Mutations in a minibinder against a DUF3291 domain-containing protein from Actinomycetes

Target, the DUF3291 domain-containing protein: MPVLPWVTPNPARPDTHAYVMASRFEVRSLKDVPRFFLKSLVAWRQVRRAPGALGASLEARPFRKVFHTLSAWESREALYAYARAEPHRSVMTGLRAAMRDSTFTFWEVPVDRLPIDWDDAKRRIDARARDGAAAPEGRDGAPDGHGAAR

Starting binder, 63 residues: SFDKGGMSPFEALAAILAFLLETYAIVAVADYLKIEDPDEMQKAFKEFMKVGDDLEKLKKAMQ

This is the structural model for those sequences.
């Protein structure tokens, strides 16, 4: 599987937690990808030195037009600050019509559990997709902290 | 098919763009609509993809 291996932009502080995002992203077309080449280089360099970024890994299946993203941050605020920075807005404006669908999820782990295992991340993404479609009470007062339905 | 680990330059470029596009879109939708619940974020994002680009149309659709 084509994977950009886990990178560690900043060292994690011991005894802290990471805020993790994982997603599956589908696109309608890859025709416009080359024209954003420079913005992509800038963006990947920014992730690799973004304040509060603890890790990232990407997977591509361009034949199926499917991508998986995985990133870990010191806090939700660190992720949001990165996401609001350029070139994200410029890329969005240029590529929004190519977006088809996305499933994403967030969770926290102790930093000693980094790097995040891709198989676990994908299971969480799949569970979110299932729960979002059919979950009767997935959010309110998480009953007992062990996986929900069977 | 991808039975080898390496990623070609085109694949890497596409994955990085997907990452940028998705992280911005998710955060922008959540910020505009003041949503913190991931289930609501997922629903809002799905509506955003349907209306195509307009956060004001999205706000109307989510009501």
């Amino acid at each position: 599987m084509p994977v950009l291996p886990w990178v560690t932009p900043n060292p994690a502080r011991p005894d802290t937690h990471a805020y993790v995002m994982a997603s599956r992203f589908e696109v309608r077309s890859l025709k416009d990808v080359p024209r954003f080449f420079l913005k992509s280089l800038v963006a990947w360099r920014q992730v690799r030195r973004a304040p509060g970024a603890l890790g990232a890994s990407l997977e591509a299946r361009p034949f199926r037009k499917v991508f998986h993203t995985l990133s870990a941050w010191e806090s939700r605020e660190a992720l949001y600050a990165y996401a609001r920075a350029e070139p994200h807005r410029s890329v969005m404006t240029g590529l929004r019509a190519a977006m088809r669908d996305s499933t994403f999820t967030f969770w926290e782990v102790p930093v000693d559990r980094l790097p995040i295992d891709w198989d676990d991340a994908k299971r969480r993404i799949d569970a979110r997709a299932r729960d979002g479609a059919a979950a009767p009470e997935g959010r309110d007062g998480a009953p007992d902290g062990h996986g929900a339905a069977r | 098919s991808f039975d080898k680990g390496g990623m070609s330059p085109f694949e890497a470029l596409a994955a990085i763009l997907a990452f940028l596009l998705e992280t911005y879109a998710i955060v922008a939708v959540a910020d505009y609509l003041k949503i913190e619940d991931p289930d609501e974020m997922q629903k809002a994002f799905k509506e955003f993809m349907k209306v195509g680009d307009d956060l004001e149309k999205l706000k109307k659709a989510m009501q």

The binder's first helix lay along a largely hydrophobic target surface that included Phe25, Val33, Leu58, Phe67 and Met92. Its second helix met the target strand bearing Ser102, Phe104 and Phe106, and target Arg84, Arg96 and Arg128 bordered the site. All structures and effects on binding were computed rather than measured. Each round mutated the best design so far, called the reference.

Round 1 tested M49F in the second helix, where binder Met49 rested against target Met99. Predicted affinity was about the same, and the reference was kept. The phenylalanine also reached target Arg100 and Asp101, but touching these charged neighbours apparently added little.

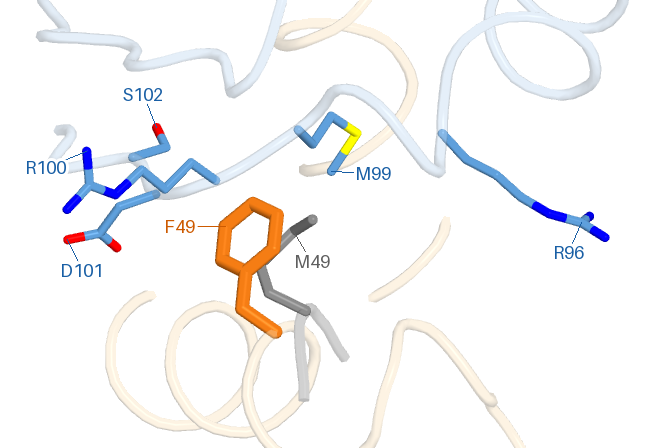
M49F near target Met99, Arg100 and Asp101, with the old side chain gray, the new one orange and target residues blue. These views use one predicted model apiece and draw its polar contacts as dashes; the text counts only contacts that most of the models share.

Round 2 introduced A28E at a first-helix alanine with no consistent target contact. With this mutation, predicted affinity rose sharply, and the variant became the reference. Binder Glu28 formed a salt bridge with target Arg96, the likely source of the gain. Elsewhere, binder Lys46 gained hydrogen bonds to target Thr103 and the Ser102 backbone, while binder Phe48 left target Met92.

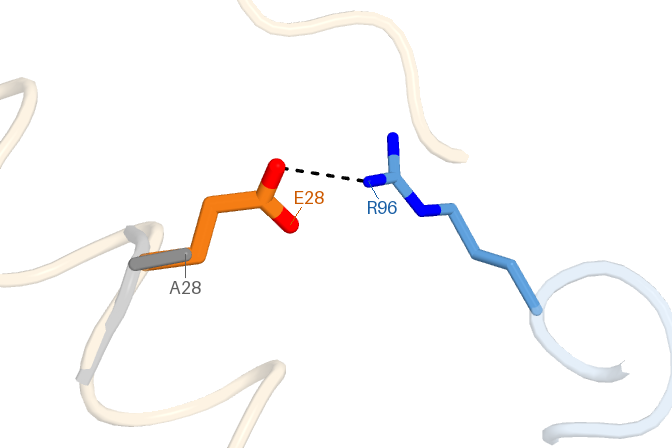
A28E beside target Arg96.

Round 3 placed I35E in the loop between the helices, where Ile35 only grazed target Arg76. The mutant was expected to bind far less avidly than the reference and was dropped. It could not be placed reliably on the target. So marginal a contact did not explain the loss, although the isoleucine may have supported the binder's own fold.

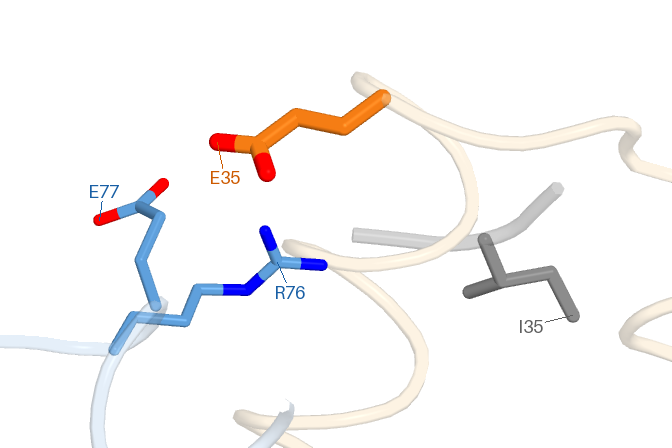
I35E overlaid on the reference pose, near target Arg76 and Glu77.

Round 4 combined E22D/Y24E in the first helix. Binder Glu22 hydrogen-bonded to target Ser23 and Ser102, and binder Tyr24 lay against target His88, Arg89 and Met92. Modelled affinity improved, and both mutations were carried forward. Asp22 kept the serine bonds with a shorter side chain, while Glu24 still touched target His88 and Met92. A less flexible hydrogen-bond partner or extra negative charge near the target's arginines may have helped, but neither mutation was tested alone.

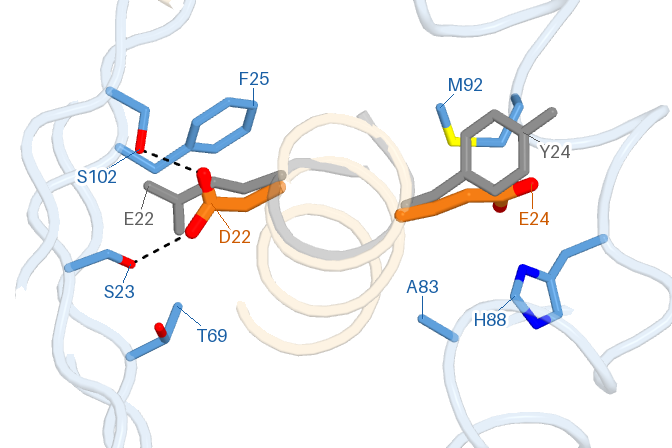
E22D/Y24E with target Ser23, Phe25, His88, Met92 and Ser102.

Round 5 made M41L in the second helix, where the methionine contacted target Phe104 and Phe106. With leucine in place, predicted affinity held, and the reference stood. Leucine met the same rings and seemed an adequate hydrophobic substitute, although binder Asp53 lost contact with target Arg96.

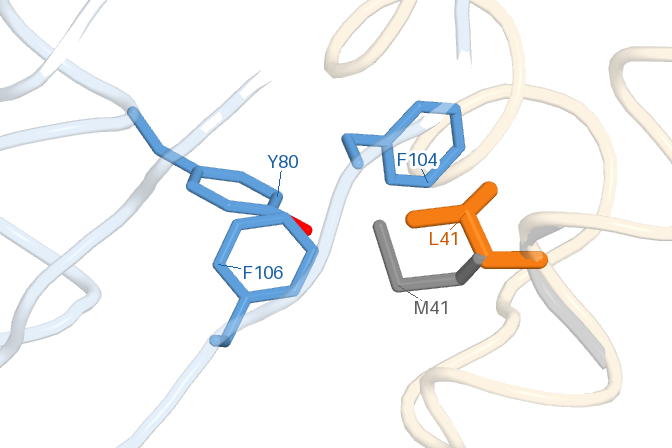
M41L with target Tyr80, Phe104 and Phe106.

Round 6 tested L17D at a first-helix leucine nestled among target Val33, Phe36, Ser40 and Leu95. The mutant was predicted to bind less tightly and was set aside. Asp17 hydrogen-bonded to target Ser40 but lost Val33 and Leu95. The new bond probably could not repay the cost of putting a charge in hydrophobic surroundings.

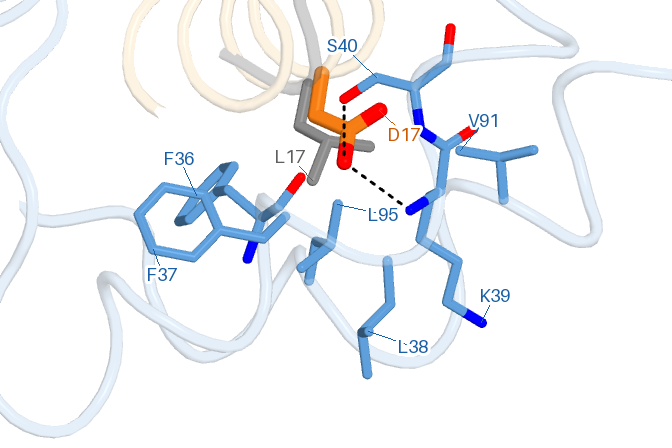
L17D among target Phe36, Ser40, Val91 and Leu95.

Round 7 paired E24D/D39A. Binder Glu24 touched target His88 and Met92, and Asp39, in the binder's second helix, formed a salt bridge with target Arg128. Computed affinity worsened greatly, leaving the reference unchanged. No dependable binding geometry emerged. Removal of the salt bridge was a plausible cause, but its effect could not be separated from that of shortening residue 24.

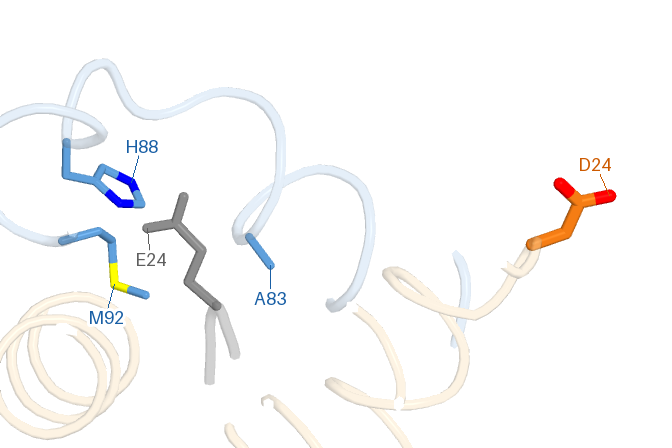
E24D overlaid on the reference pose, near target Ala83, His88 and Met92.

Round 8 introduced M7F/L21H. Binder Met7, in a loop, contacted target Pro2 through Leu4, Glu59 and Ala60, while binder Leu21, in the first helix, sat among target Phe25, Met92, Leu95 and Met99. With these mutations, predicted affinity fell steeply, and neither was kept. The variant's position on the target was uncertain. Polar histidine may have suited the hydrophobic pocket poorly, or rigid phenylalanine may have fitted worse than flexible methionine.

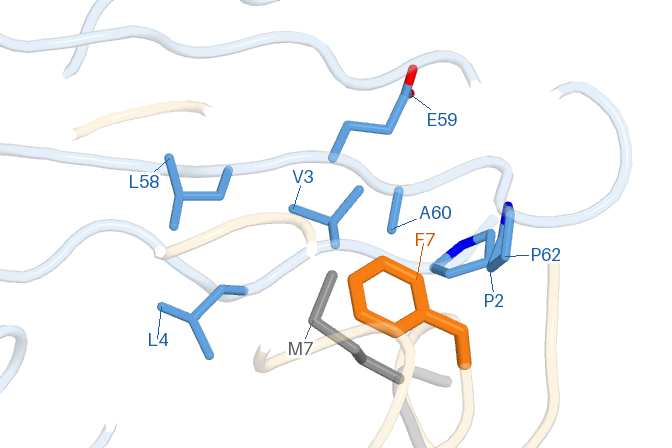
M7F overlaid on the reference pose, near target Pro2, Val3, Leu4, Glu59 and Ala60.

Round 9 changed both helices with L13S/M49I. Binder Leu13 touched target Val33, Phe37 and Ser40, and binder Met49 touched target Met99 and Arg100. The mutant was expected to bind more avidly and became the reference. Ser13 stayed against target Phe37 and hydrogen-bonded to Ser40, while Ile49 retained target Met99. Some contacts with target Arg128 and Asp101 were lost. The new hydrogen bond may have contributed, though the isoleucine could also have been responsible.

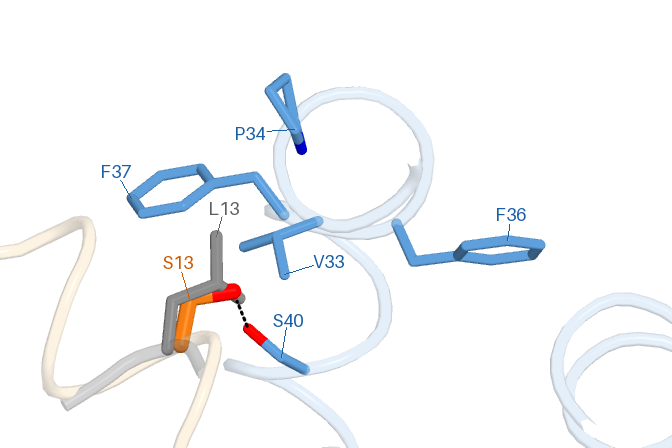
L13S with target Val33, Phe37 and Ser40.

Round 10 tested F10A/L20Y in the first helix. Binder Phe10 covered target Leu30, Val33 and Pro34, and binder Leu20 met target Ala43, Tyr82 and Met92. Predicted affinity was essentially maintained, and the reference stayed. Ala10 made no lasting contact, whereas Tyr20 kept the leucine's partners, reached target His88 and hydrogen-bonded to target Gln46. A loss and a gain may have cancelled, or both changes may have mattered little.

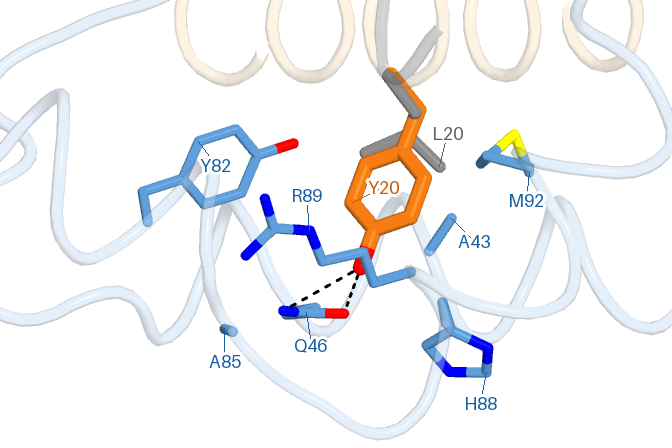
L20Y with target Ala43, Gln46, Tyr82, His88 and Met92.

Round 11 combined F19T/I49W. Binder Phe19 projected from the first helix among target Val47, Leu58, Thr69, Ser71 and Tyr82, and binder Ile49 rested on target Met99. When both were replaced, modelled affinity dropped sharply, and the variant was discarded. Thr19 reached only target Leu58 and Thr69, while Trp49 touched target Arg96 and Met99. An underfilled pocket at position 19 seemed the likelier cause, since position 49 had tolerated an aromatic ring, but a cost from tryptophan was not excluded.

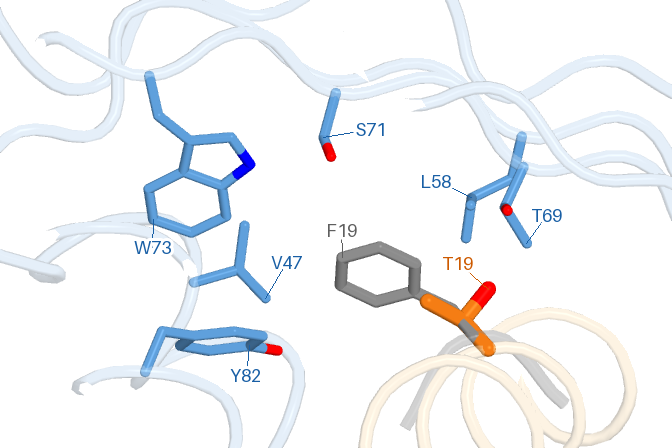
F19T among target Val47, Leu58, Thr69, Ser71 and Tyr82.

Round 12 made D53Q at a loop aspartate lying against target Arg96. The mutant was predicted to bind less well than the reference and was not retained. Gln53 contacted target Arg28 instead. Losing negative charge near an arginine may have hurt, but the contacts did not fully explain the result, because the same contact had vanished without penalty in round 5.

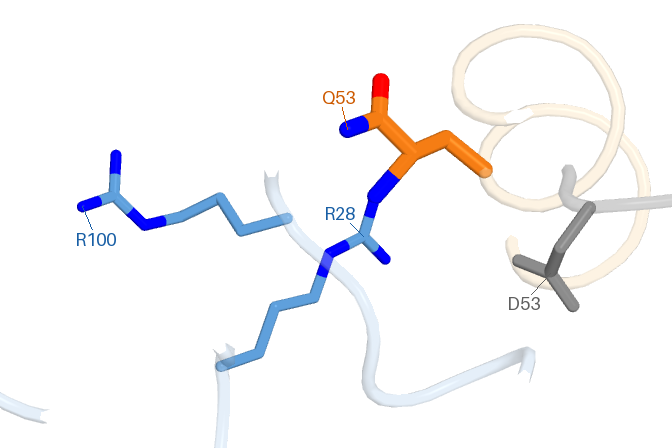
D53Q near target Arg28 and Arg100, with the earlier binder overlaid on the new pose.

Round 13 paired P38E/D53G. Binder Pro38, at the start of the second helix, touched target Phe106, and binder Asp53 touched target Arg96. Computed affinity was little changed, and the reference was kept. Glu38 formed a salt bridge with target Arg128 and hydrogen bonds to target Thr105 and the Phe106 backbone, while Gly53 scarcely reached target Arg96. The new polar contacts may have offset removal of the aspartate.

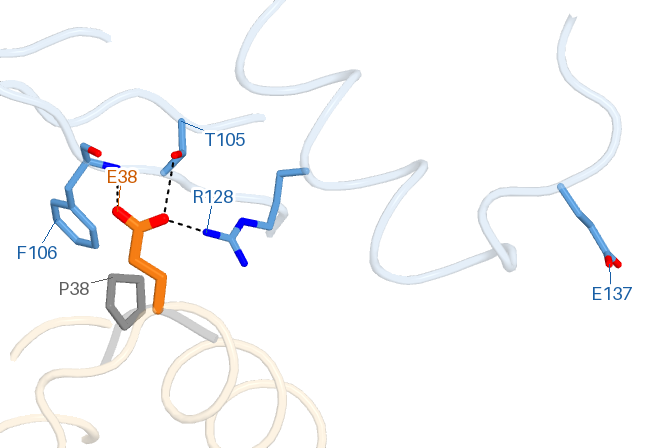
P38E with target Thr105, Phe106 and Arg128.

Round 14 introduced G5D/D39R. Binder Gly5, in a loop, brushed the target's N-terminus, while binder Asp39 paired with target Arg128 and hydrogen-bonded to the target's Ala134 backbone. With these mutations, predicted affinity fell far below that of the reference, which was retained. No reliable complex was obtained. Repulsion between binder Arg39 and target Arg128 was plausible, and round 7 had also removed this aspartate, but neither round isolated it.

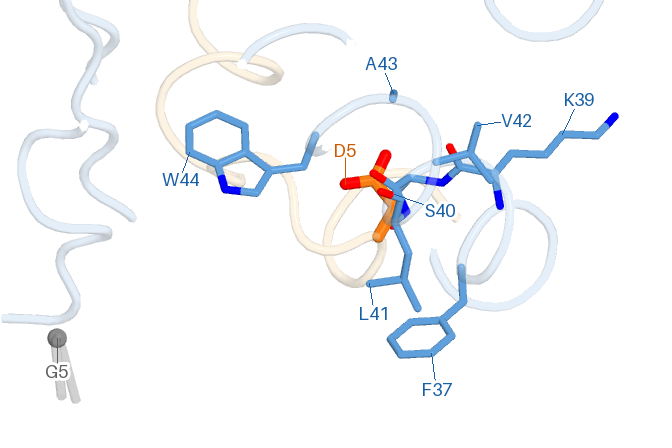
G5D overlaid on the reference pose, with target Phe37, Ser40 and Trp44.

Round 15 tested Q42V in the second helix, where the glutamine hydrogen-bonded to the backbone of target Ser102 and Phe104. The mutant was expected to bind much less avidly and was dropped. Its placement was unresolved. Valine's side chain cannot form those bonds and is less favorable in a helix, and either property could have accounted for the loss.

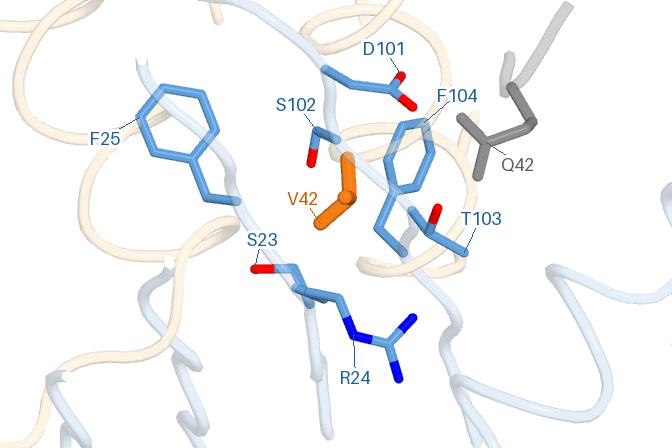
Q42V overlaid on the reference pose, near target Ser102, Thr103 and Phe104.

Round 16 combined A14I/I26M in the first helix. Binder Ala14 fitted against target Val33 and Phe67, and binder Ile26 against target Phe104. Predicted affinity worsened markedly, and the reference stood. The new contacts could not be assigned with confidence. Isoleucine may have crowded a space suited to alanine, although the methionine's share was unknown.

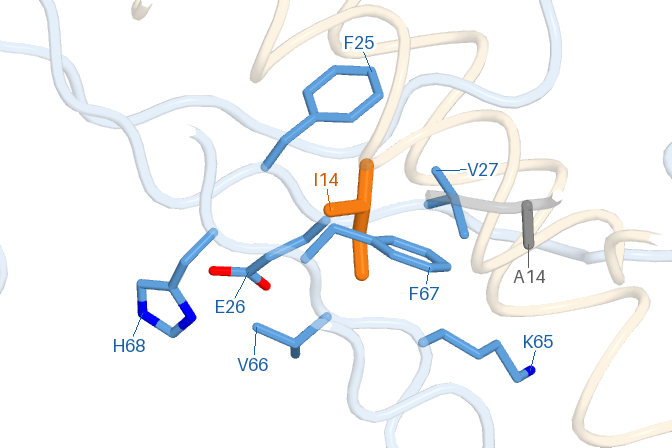
A14I overlaid on the reference pose, near target Phe25, Val27 and Phe67.

The best design came from round 9 and carried L13S/E22D/Y24E/A28E/M49I. It was predicted to bind far better than the start, with a confidently modelled interface. Its sequence was: SFDKGGMSPFEASAAILAFLLDTEAIVEVADYLKIEDPDEMQKAFKEFIKVGDDLEKLKKAMQ

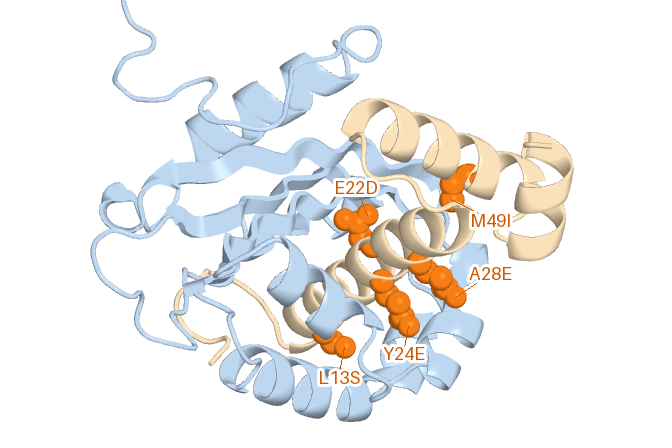
The final complex, with the target pale blue, the binder pale orange and side chains that differ from the start as orange spheres.

Overall, the predictions favored a binder whose first helix presented hydrophobic Leu17 and, on evidence from paired mutations, aromatic Phe19, nonpolar Leu21 and small Ala14. Around this core they favored Gln42 for bonding to the target's strand backbone, and acidic residues facing its arginines. In the final model, binder Glu28 paired with target Arg89 and Arg96, binder Asp39 paired with target Arg128, and binder Asp53 lay against target Arg96. Binder Asp22 with Glu24, and Ser13 with Ile49, were favored as pairs, and positions 41 and 49 tolerated other hydrophobic side chains. The predictions disfavored an acid at binder position 17 or 35, valine at 42 and glutamine at 53, along with combinations that enlarged Ala14, shrank Phe19, made Leu21 polar or removed the negative charge at 39.